Redesigning a minibinder against shikimate kinase

The target is shikimate kinase from a Flavobacteriales bacterium.

Target sequence: MIYLIGYMGSGKTTIAAGLSNMLKLPYVDTDEEIQKKTNFTINEIFKKFDEIYFRKIEKEIFTNIKGNKIVSTGGGLPIYSDNMKYIKRNGISIYLKTPIQILHNRLKKSSDNRPLIQKVKKPDLKKFIKKQIKEREYFYKQASFILETKDLSKEEILRKIHSFICSR

Starting binder sequence: LNDDKDDGKSNQSYITLMKIYFKIFKKLTAEGKDLEEVLYALERLMKFIKNRPVLEKEFGKEGKKLRKEVKKKIKEQQ

Co-folded model of the target and the binder:
């Protein structure tokens, strides 16, 4: 199993799709899988049931993904429910370490659909992202490969990940 | 839990979601994991179910049985 981890807006699903084409493996996005299996959006689950319930269902759906696949994980997934331990036991992981400015630019365009940031005021959003990444990096840095995406195109990112996977 | 009547979700969507949560809570209870958090979450879920006749019919007895089991396991761990 190949896991992509990193903060929301880091490009995990886009990179997962590209790797899927290169490796001829199916890819799964864990947040999309939760929405498919529950018929609720991530935002709806947070609003209706809160984060505790979301993390329980996230764990259940994540650990039921079977076979040799490329898995784009939700940004919080590695932090909760011993999921990073599960990732390390079940495959290779790549941390997409994307610059905070790029994350900020992407997230301010889509913040209304992301329950963890939708209520953060726009002037405070960059500072909030920086703080949250600092808190989460203990888990992200446990990845098999840490890839800093600064100044890299999608194609360069894919090539570097493919090279890492092939060298193992 | 937010009990807004006009949330645009069908009874079947809630039945699907409740089945998933009950499966999770039964698994955690059997493993003896997170029992106090499971009890807290289960009791809130049962309150939500009571306000919805279709869900109460489907899950009410199962919820009561599981709550007893969780409480019993909490007591055994003390």
């Amino acid at each position: 199993m190949i896991y992509l981890i990193g903060y929301m807006g880091s490009g995990k699903t886009t990179i997962a799709a590209g790797l899927s084409n290169m490796l001829k493996l199916p890819y799964v996005d864990t947040d999309e899988e939760i929405q498919k299996k529950t018929n609720f959006t991530i935002n709806e689950i947070f609003k209706k049931f809160d984060e505790i319930y979301f993390r329980k269902i996230e764990k259940e759906i994540f650990t039921n993904i079977k076979g040799n696949k490329i898995v784009s994980t939700g940004g919080g997934l590695p932090i909760y429910s011993d999921n990073m331990k599960y990732i390390k036991r079940n495959g290779i992981s790549i941390y997409l370490k994307t610059p905070i400015q790029i994350l900020h630019n992407r997230l301010k365009k889509s913040s209304d659909n992301r329950p963890l940031i939708q209520k953060v005021k726009k002037p405070d959003l960059k500072k909030f992202i920086k703080k949250q990444i600092k808190e989460r990096e203990y888990f992200y840095k446990q990845a098999s490969f840490i890839l800093e995406t600064k100044d890299l195109s999608k194609e360069e990112i894919l090539r570097k990940i493919h090279s890492f996977i092939c060298s193992r | 839990l937010n009990d807004d009547k006009d949330d645009g979700k069908s009874n079947q969507s809630y039945i699907t979601l409740m089945k998933i949560y009950f499966k999770i809570f039964k698994k955690l209870t059997a493993e003896g994991k997170d029992l106090e958090e499971v009890l807290y979450a289960l009791e809130r879920l049962m309150k939500f179910i009571k306000n919805r006749p279709v869900l109460e019919k489907e899950f009410g007895k199962e919820g009561k049985k599981l709550r007893k089991e969780v409480k019993k396991k909490i007591k055994e761990q003390q």

All structures and outcomes here are computed predictions, untested by experiment.

The first step changes the starting binder, our initial reference, in its first helix: leucine 17 to glutamate and isoleucine 24 to phenylalanine. Leu17 rests against target Thr38, Phe40 and Phe49, and Ile24 against target Lys56, Ile57 and Glu60. Is there any binding penalty?

Result: Yes, a large predicted penalty, with no reliable bound arrangement. Burying a charge among aromatic rings is a plausible cause, though the bulkier Phe24 may contribute.

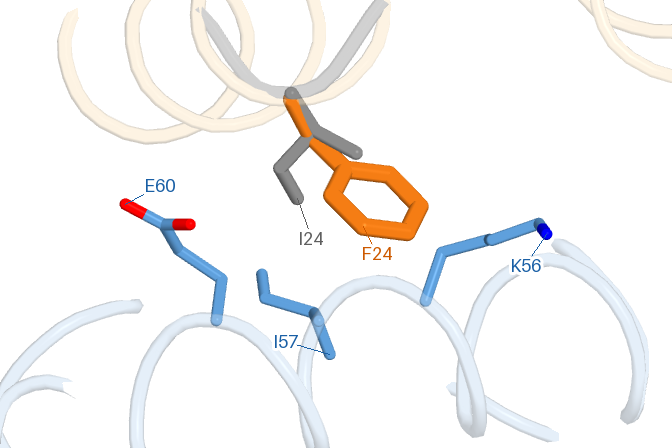
Isoleucine 24 to phenylalanine, overlaid on the reference pose near target Lys56, Ile57 and Glu60, with the old side chain gray, the new orange and the target blue. Only one of the repeated predictions is pictured each time, with dashes for its possible hydrogen bonds; some don't hold up in repeat predictions, and the text doesn't count them.

Binder Tyr21 lies against target Tyr53 and Ile57 and hydrogen-bonds to the Tyr53 backbone. Would changing tyrosine 21 to methionine compromise the binder's hold?

Result: Unlikely; the hold is predicted to tighten, and this becomes the reference. Met21 keeps both neighbors without the hydrogen bond, while binder Ile20 loses target Ile57. A slimmer nonpolar side chain may fit better here.

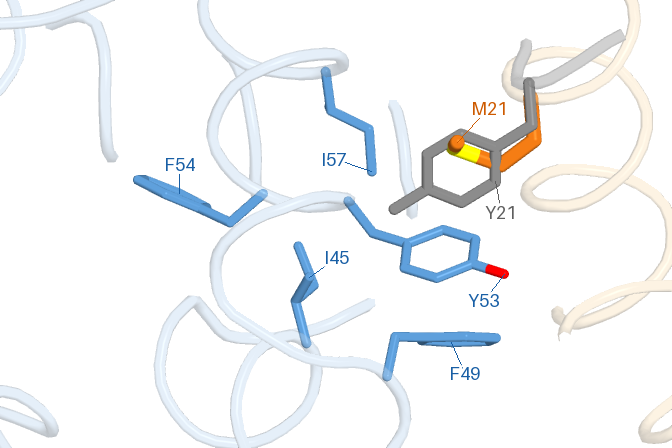
Tyrosine 21 to methionine, near target Phe49, Tyr53 and Ile57.

Binder Thr16, in the first helix, only grazes target Lys37, Thr38 and Asn39. If we changed threonine 16 to arginine, would the binder lose grip?

Result: Yes, its predicted grip loosens greatly, and it cannot be placed with confidence. Threonine's faint contacts do not explain this.

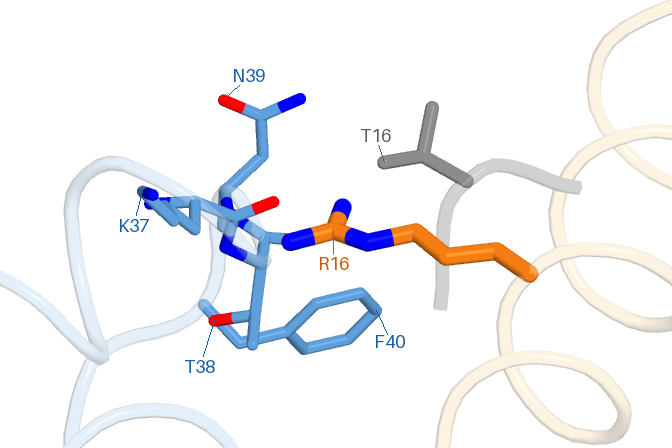
Threonine 16 to arginine, overlaid on the reference pose near target Lys37, Thr38 and Asn39.

Would threonine 16 to arginine hurt how the binder sticks if paired with methionine 21 to leucine, at the position touching target Tyr53 and Ile57?

Result: No, the pair is predicted to help, and both enter the reference. Arg16 hydrogen-bonds to the backbone of target Lys36 and Lys37 and lies along Lys37 and Thr38. Leu21 keeps methionine's partners. Since arginine alone fares badly, leucine may seat the helix in a way that accommodates it.

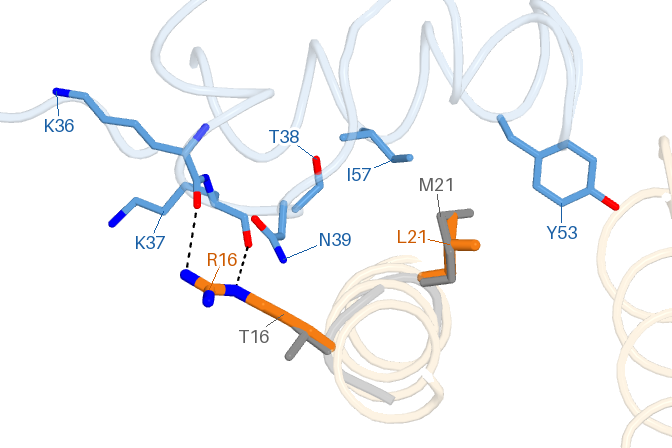
Threonine 16 to arginine and methionine 21 to leucine, near target Lys36, Lys37, Tyr53 and Ile57.

Binder Met18 touches target Phe49, and Leu21 touches target Tyr53 and Ile57. In the binder's second helix, Ala41 meets Tyr53 and makes a backbone hydrogen bond to it. Is there any penalty from changing methionine 18 to leucine, leucine 21 to phenylalanine and alanine 41 to asparagine?

Result: Yes, a large one is predicted. Leu18 loses steady contact and Asn41 loses the hydrogen bond, although Phe21 additionally reaches target Phe49. The larger residues may crowd Tyr53, but no single replacement can be blamed.

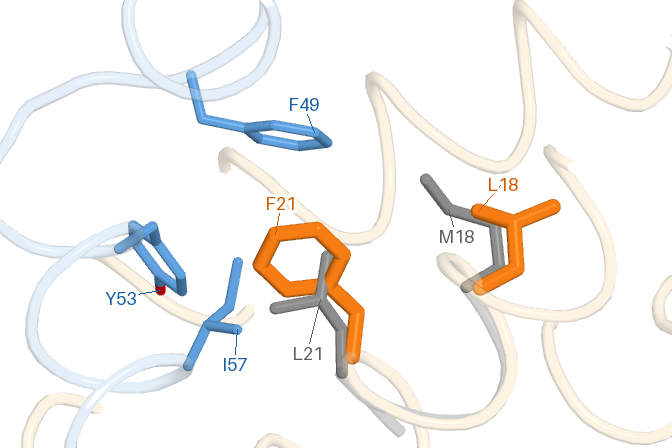
Leucine 21 to phenylalanine and methionine 18 to leucine, near target Phe49, Tyr53 and Ile57.

Binder Leu39, in the second helix, has no lasting target contact. Would changing leucine 39 to lysine compromise the hold?

Result: Unlikely; the predicted hold stays about the same, and the reference keeps leucine. Lysine also makes no lasting contact, which probably explains the tolerance.

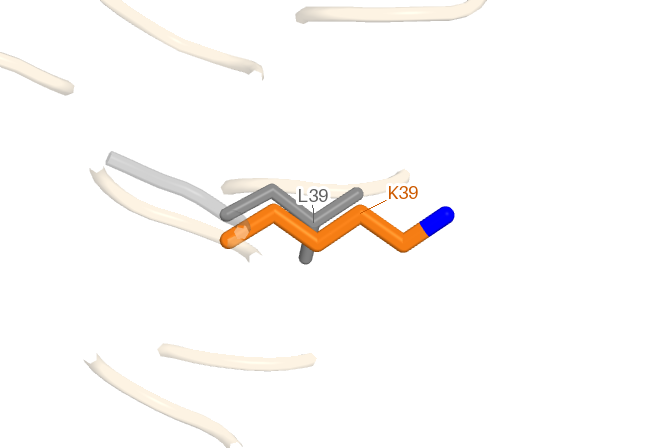
Leucine 39 to lysine, with no target residue close enough to draw.

Binder Ser13, in the first helix, hydrogen-bonds to target Asn39 and touches Phe40, while Lys72, in the binder's third helix, has no steady target partner. If we changed serine 13 to aspartate and lysine 72 to arginine, would the binder lose grip?

Result: Yes, its predicted grip loosens sharply, leaving no dependable pose. A charge beside target Phe40 is the likelier cause.

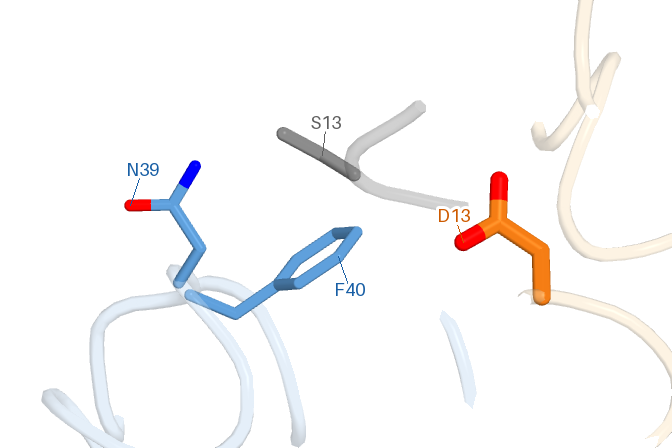
Serine 13 to aspartate, overlaid on the reference pose near target Asn39 and Phe40.

Along the first helix, binder Ile20 meets target Thr38, Leu21 meets target Tyr53 and Ile57, and Leu28 meets target Lys56. Would changing isoleucine 20 to glutamate, leucine 21 to glutamine and leucine 28 to tyrosine hurt binding?

Result: Yes, it is predicted to hurt badly, and no convincing complex emerges. Polar groups at 20 and 21 probably suit this largely nonpolar patch poorly, though their effects are not separated from that of Tyr28.

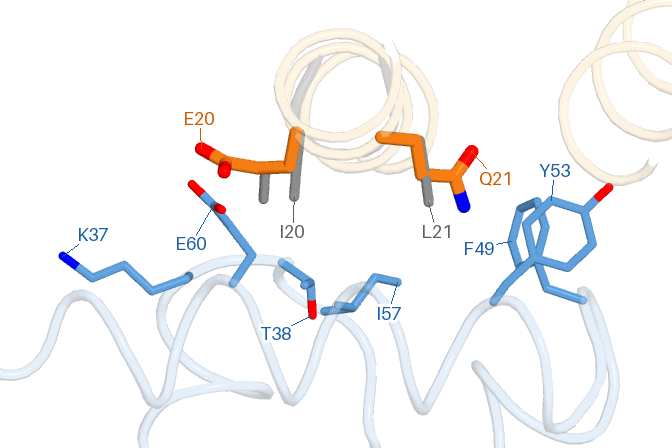
Leucine 21 to glutamine and isoleucine 20 to glutamate, overlaid on the reference pose near target Thr38, Tyr53 and Ile57.

Asp4, in the binder's opening loop, makes a backbone hydrogen bond to target Lys48. Binder Leu17 covers target Thr38, Phe40 and Phe49, and second-helix Leu45 touches target Tyr53. Is there any penalty from changing aspartate 4 to tyrosine, leucine 17 to arginine and leucine 45 to histidine?

Result: Yes, a severe predicted penalty, with the binder's placement uncertain. As in the first step, a charge at 17 may disrupt hydrophobic packing, though the other replacements could matter too.

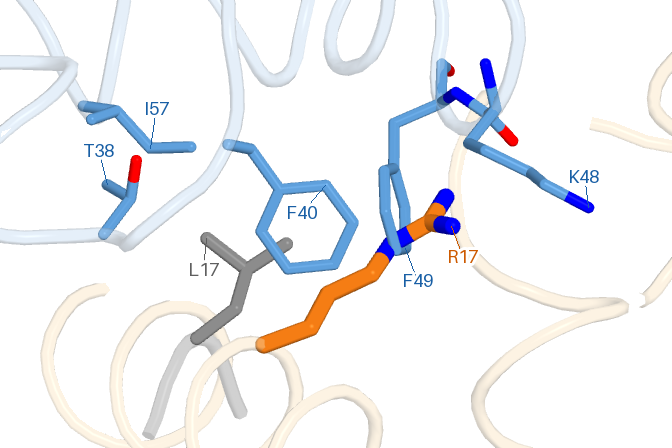
Leucine 17 to arginine, overlaid on the reference pose near target Thr38, Phe40 and Phe49.

Binder Leu28 leans on target Lys56, whereas binder Val38, in the second helix, and Lys72 lack steady target contacts. Would changing leucine 28 to glutamate, valine 38 to threonine and lysine 72 to arginine compromise the hold?

Result: Unlikely; the hold is expected to tighten, and all three join the reference. Glu28 still lies against Lys56 and adds a salt bridge, while Thr38 and Arg72 of the binder remain unengaged. Binder Phe25 gains contact with target Lys56, and binder Arg44 with target Tyr53. Meanwhile, binder Asp34 loses its bridge to Lys56, and Arg16 its hydrogen bond to target Lys36. The new charge pair plausibly drives the gain, but is not tested alone.

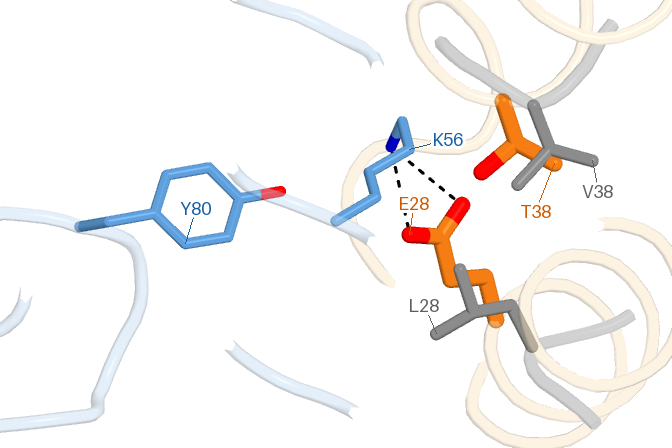
Leucine 28 to glutamate and valine 38 to threonine, with target Lys56 and Tyr80.

Binder Asp4 now only brushes target Lys48. If we changed aspartate 4 to lysine, would the binder lose grip?

Result: No, its predicted grip is about the same, and the reference stands. Lys4 finds no steady partner, so this loop position seems to contribute little.

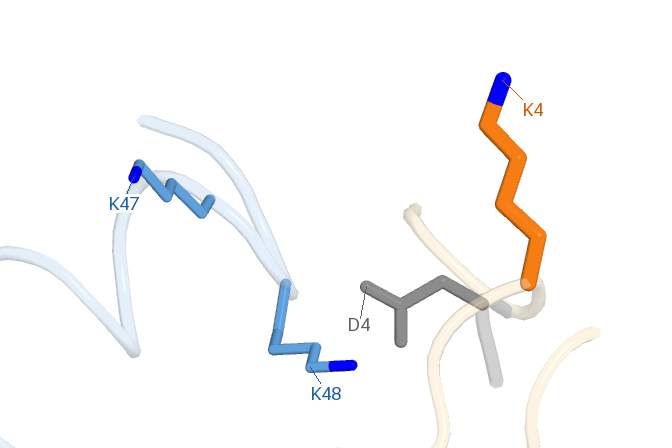
Aspartate 4 to lysine, near target Lys47 and Lys48.

Binder Lys5, in the opening loop, has no lasting target contact. Binder Ile24 touches target Lys56, Ile57 and Glu60, and Arg44 forms a salt bridge with target Asp50 and touches Tyr53. Would changing lysine 5 to glutamine, isoleucine 24 to valine and arginine 44 to tyrosine hurt binding?

Result: Yes, it is predicted to hurt. Gln5 skims target Lys48, the shorter Val24 misses Ile57, and Tyr44 keeps Tyr53 but forfeits the bridge. Binder Leu1 and Asn2 lose target Tyr53 and Lys48, respectively. These losses apparently outweigh new contacts from binder Ile20 to target Ile57 and Glu60.

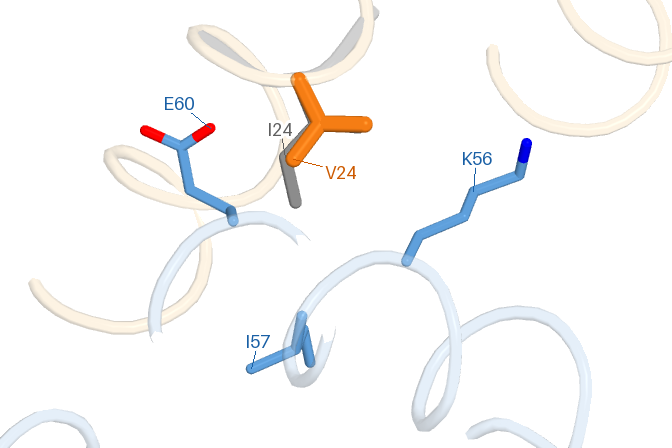
Isoleucine 24 to valine, near target Lys56, Ile57 and Glu60.

Binder Phe25, in the first helix, sits against target Tyr53 and Lys56. Is there any penalty from changing phenylalanine 25 to glutamine?

Result: Yes, a penalty is predicted. Gln25 holds neither partner. Binder Arg16 loses target Thr38, and binder Leu45 loses target Phe49 and a backbone hydrogen bond to Tyr53, although Leu21 gains Phe49. The ring probably both supplies contact and steadies the surrounding interface.

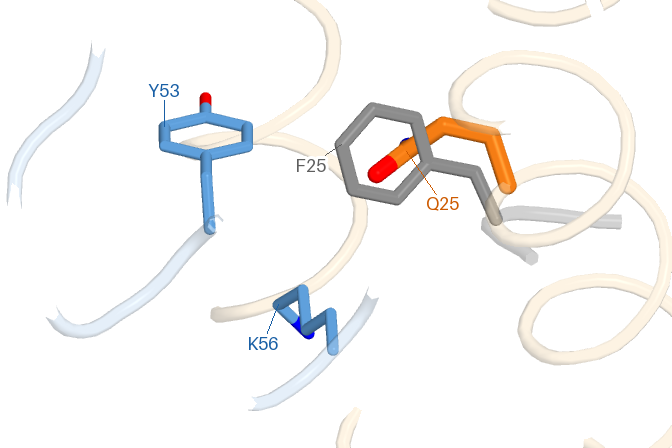
Phenylalanine 25 to glutamine, near target Tyr53 and Lys56.

Asp7, in the binder's opening loop, forms a salt bridge with target Lys48, and binder Leu17 nestles among target Thr38, Phe40, Phe49 and Ile57. Would changing aspartate 7 to leucine and leucine 17 to arginine compromise the hold?

Result: Yes, the predicted hold is far weaker, with no trustworthy pose. Removing the charge pair may contribute, but every variant with a charge at 17 fares this badly, albeit always alongside other replacements.

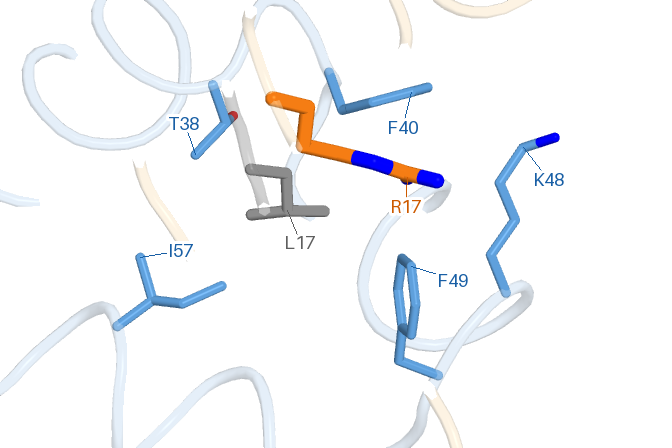
Leucine 17 to arginine, overlaid on the reference pose near target Thr38, Phe40, Phe49 and Ile57.

Binder Ser13 hydrogen-bonds to target Asn39 and touches Phe40, while binder Ala41 fits against target Tyr53. If we changed serine 13 to proline and alanine 41 to serine, would the binder lose grip?

Result: Yes, its predicted grip loosens. Pro13 keeps Phe40 but loses the hydrogen bond, and Ser41 retains only its backbone hydrogen bond to Tyr53. Binder Leu45 also loses target Phe49. New contacts from binder Arg16 to target Lys37 and Asn39, and from binder Lys23 to target Glu60, seem not to compensate.

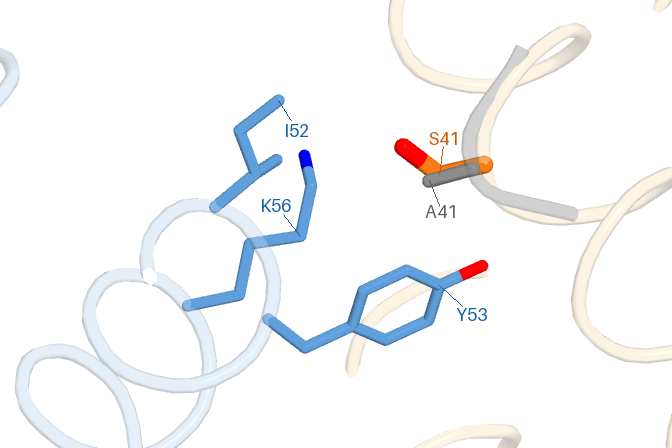
Alanine 41 to serine, near target Ile52, Tyr53 and Lys56.

The best design, predicted to be far better than the start, carries Arg16, Leu21, Glu28, Thr38 and Arg72.

Final binder sequence: LNDDKDDGKSNQSYIRLMKILFKIFKKETAEGKDLEETLYALERLMKFIKNRPVLEKEFGKEGKKLRKEVKRKIKEQQ

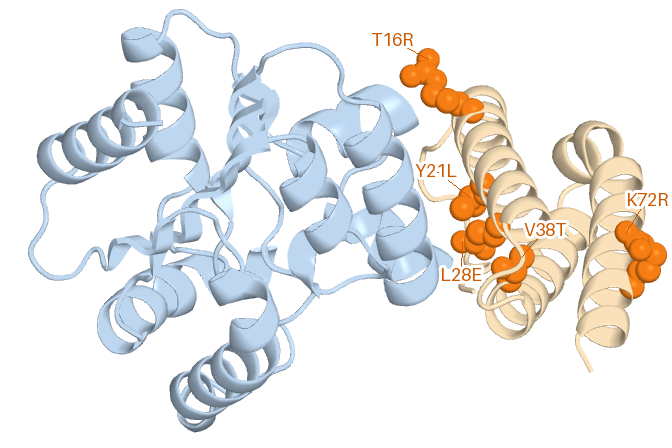
The final complex, with the target pale blue, the binder pale orange and side chains that differ from the start as orange spheres.

The predictions favor a nonpolar binder face over target Phe40, Phe49, Tyr53 and Ile57. Binder Leu17, Leu21, Ile24 and Phe25 form its center, supported by Tyr14, Met18 and Leu45. Position 21 appears to prefer a nonaromatic hydrophobic side chain, while 25 does better with its ring. Small residues seem to suit 13, where serine hydrogen-bonds, and 41, where alanine fits against target Tyr53.

Around this patch, the favored design pairs charges: binder Asp7 with target Lys48, Lys9 with target Glu44, Lys23 and Lys27 with target Glu60, Glu28 and Glu37 with target Lys56, and Arg44 with target Asp50. Binder Arg16 is favored only alongside Leu21, and positions 4 and 39 tolerate lysine. The predictions argue against charges at 13 or 17, polar replacements in the nonpolar face and giving up the salt bridges at 7 and 44, though most of that evidence comes from combined replacements.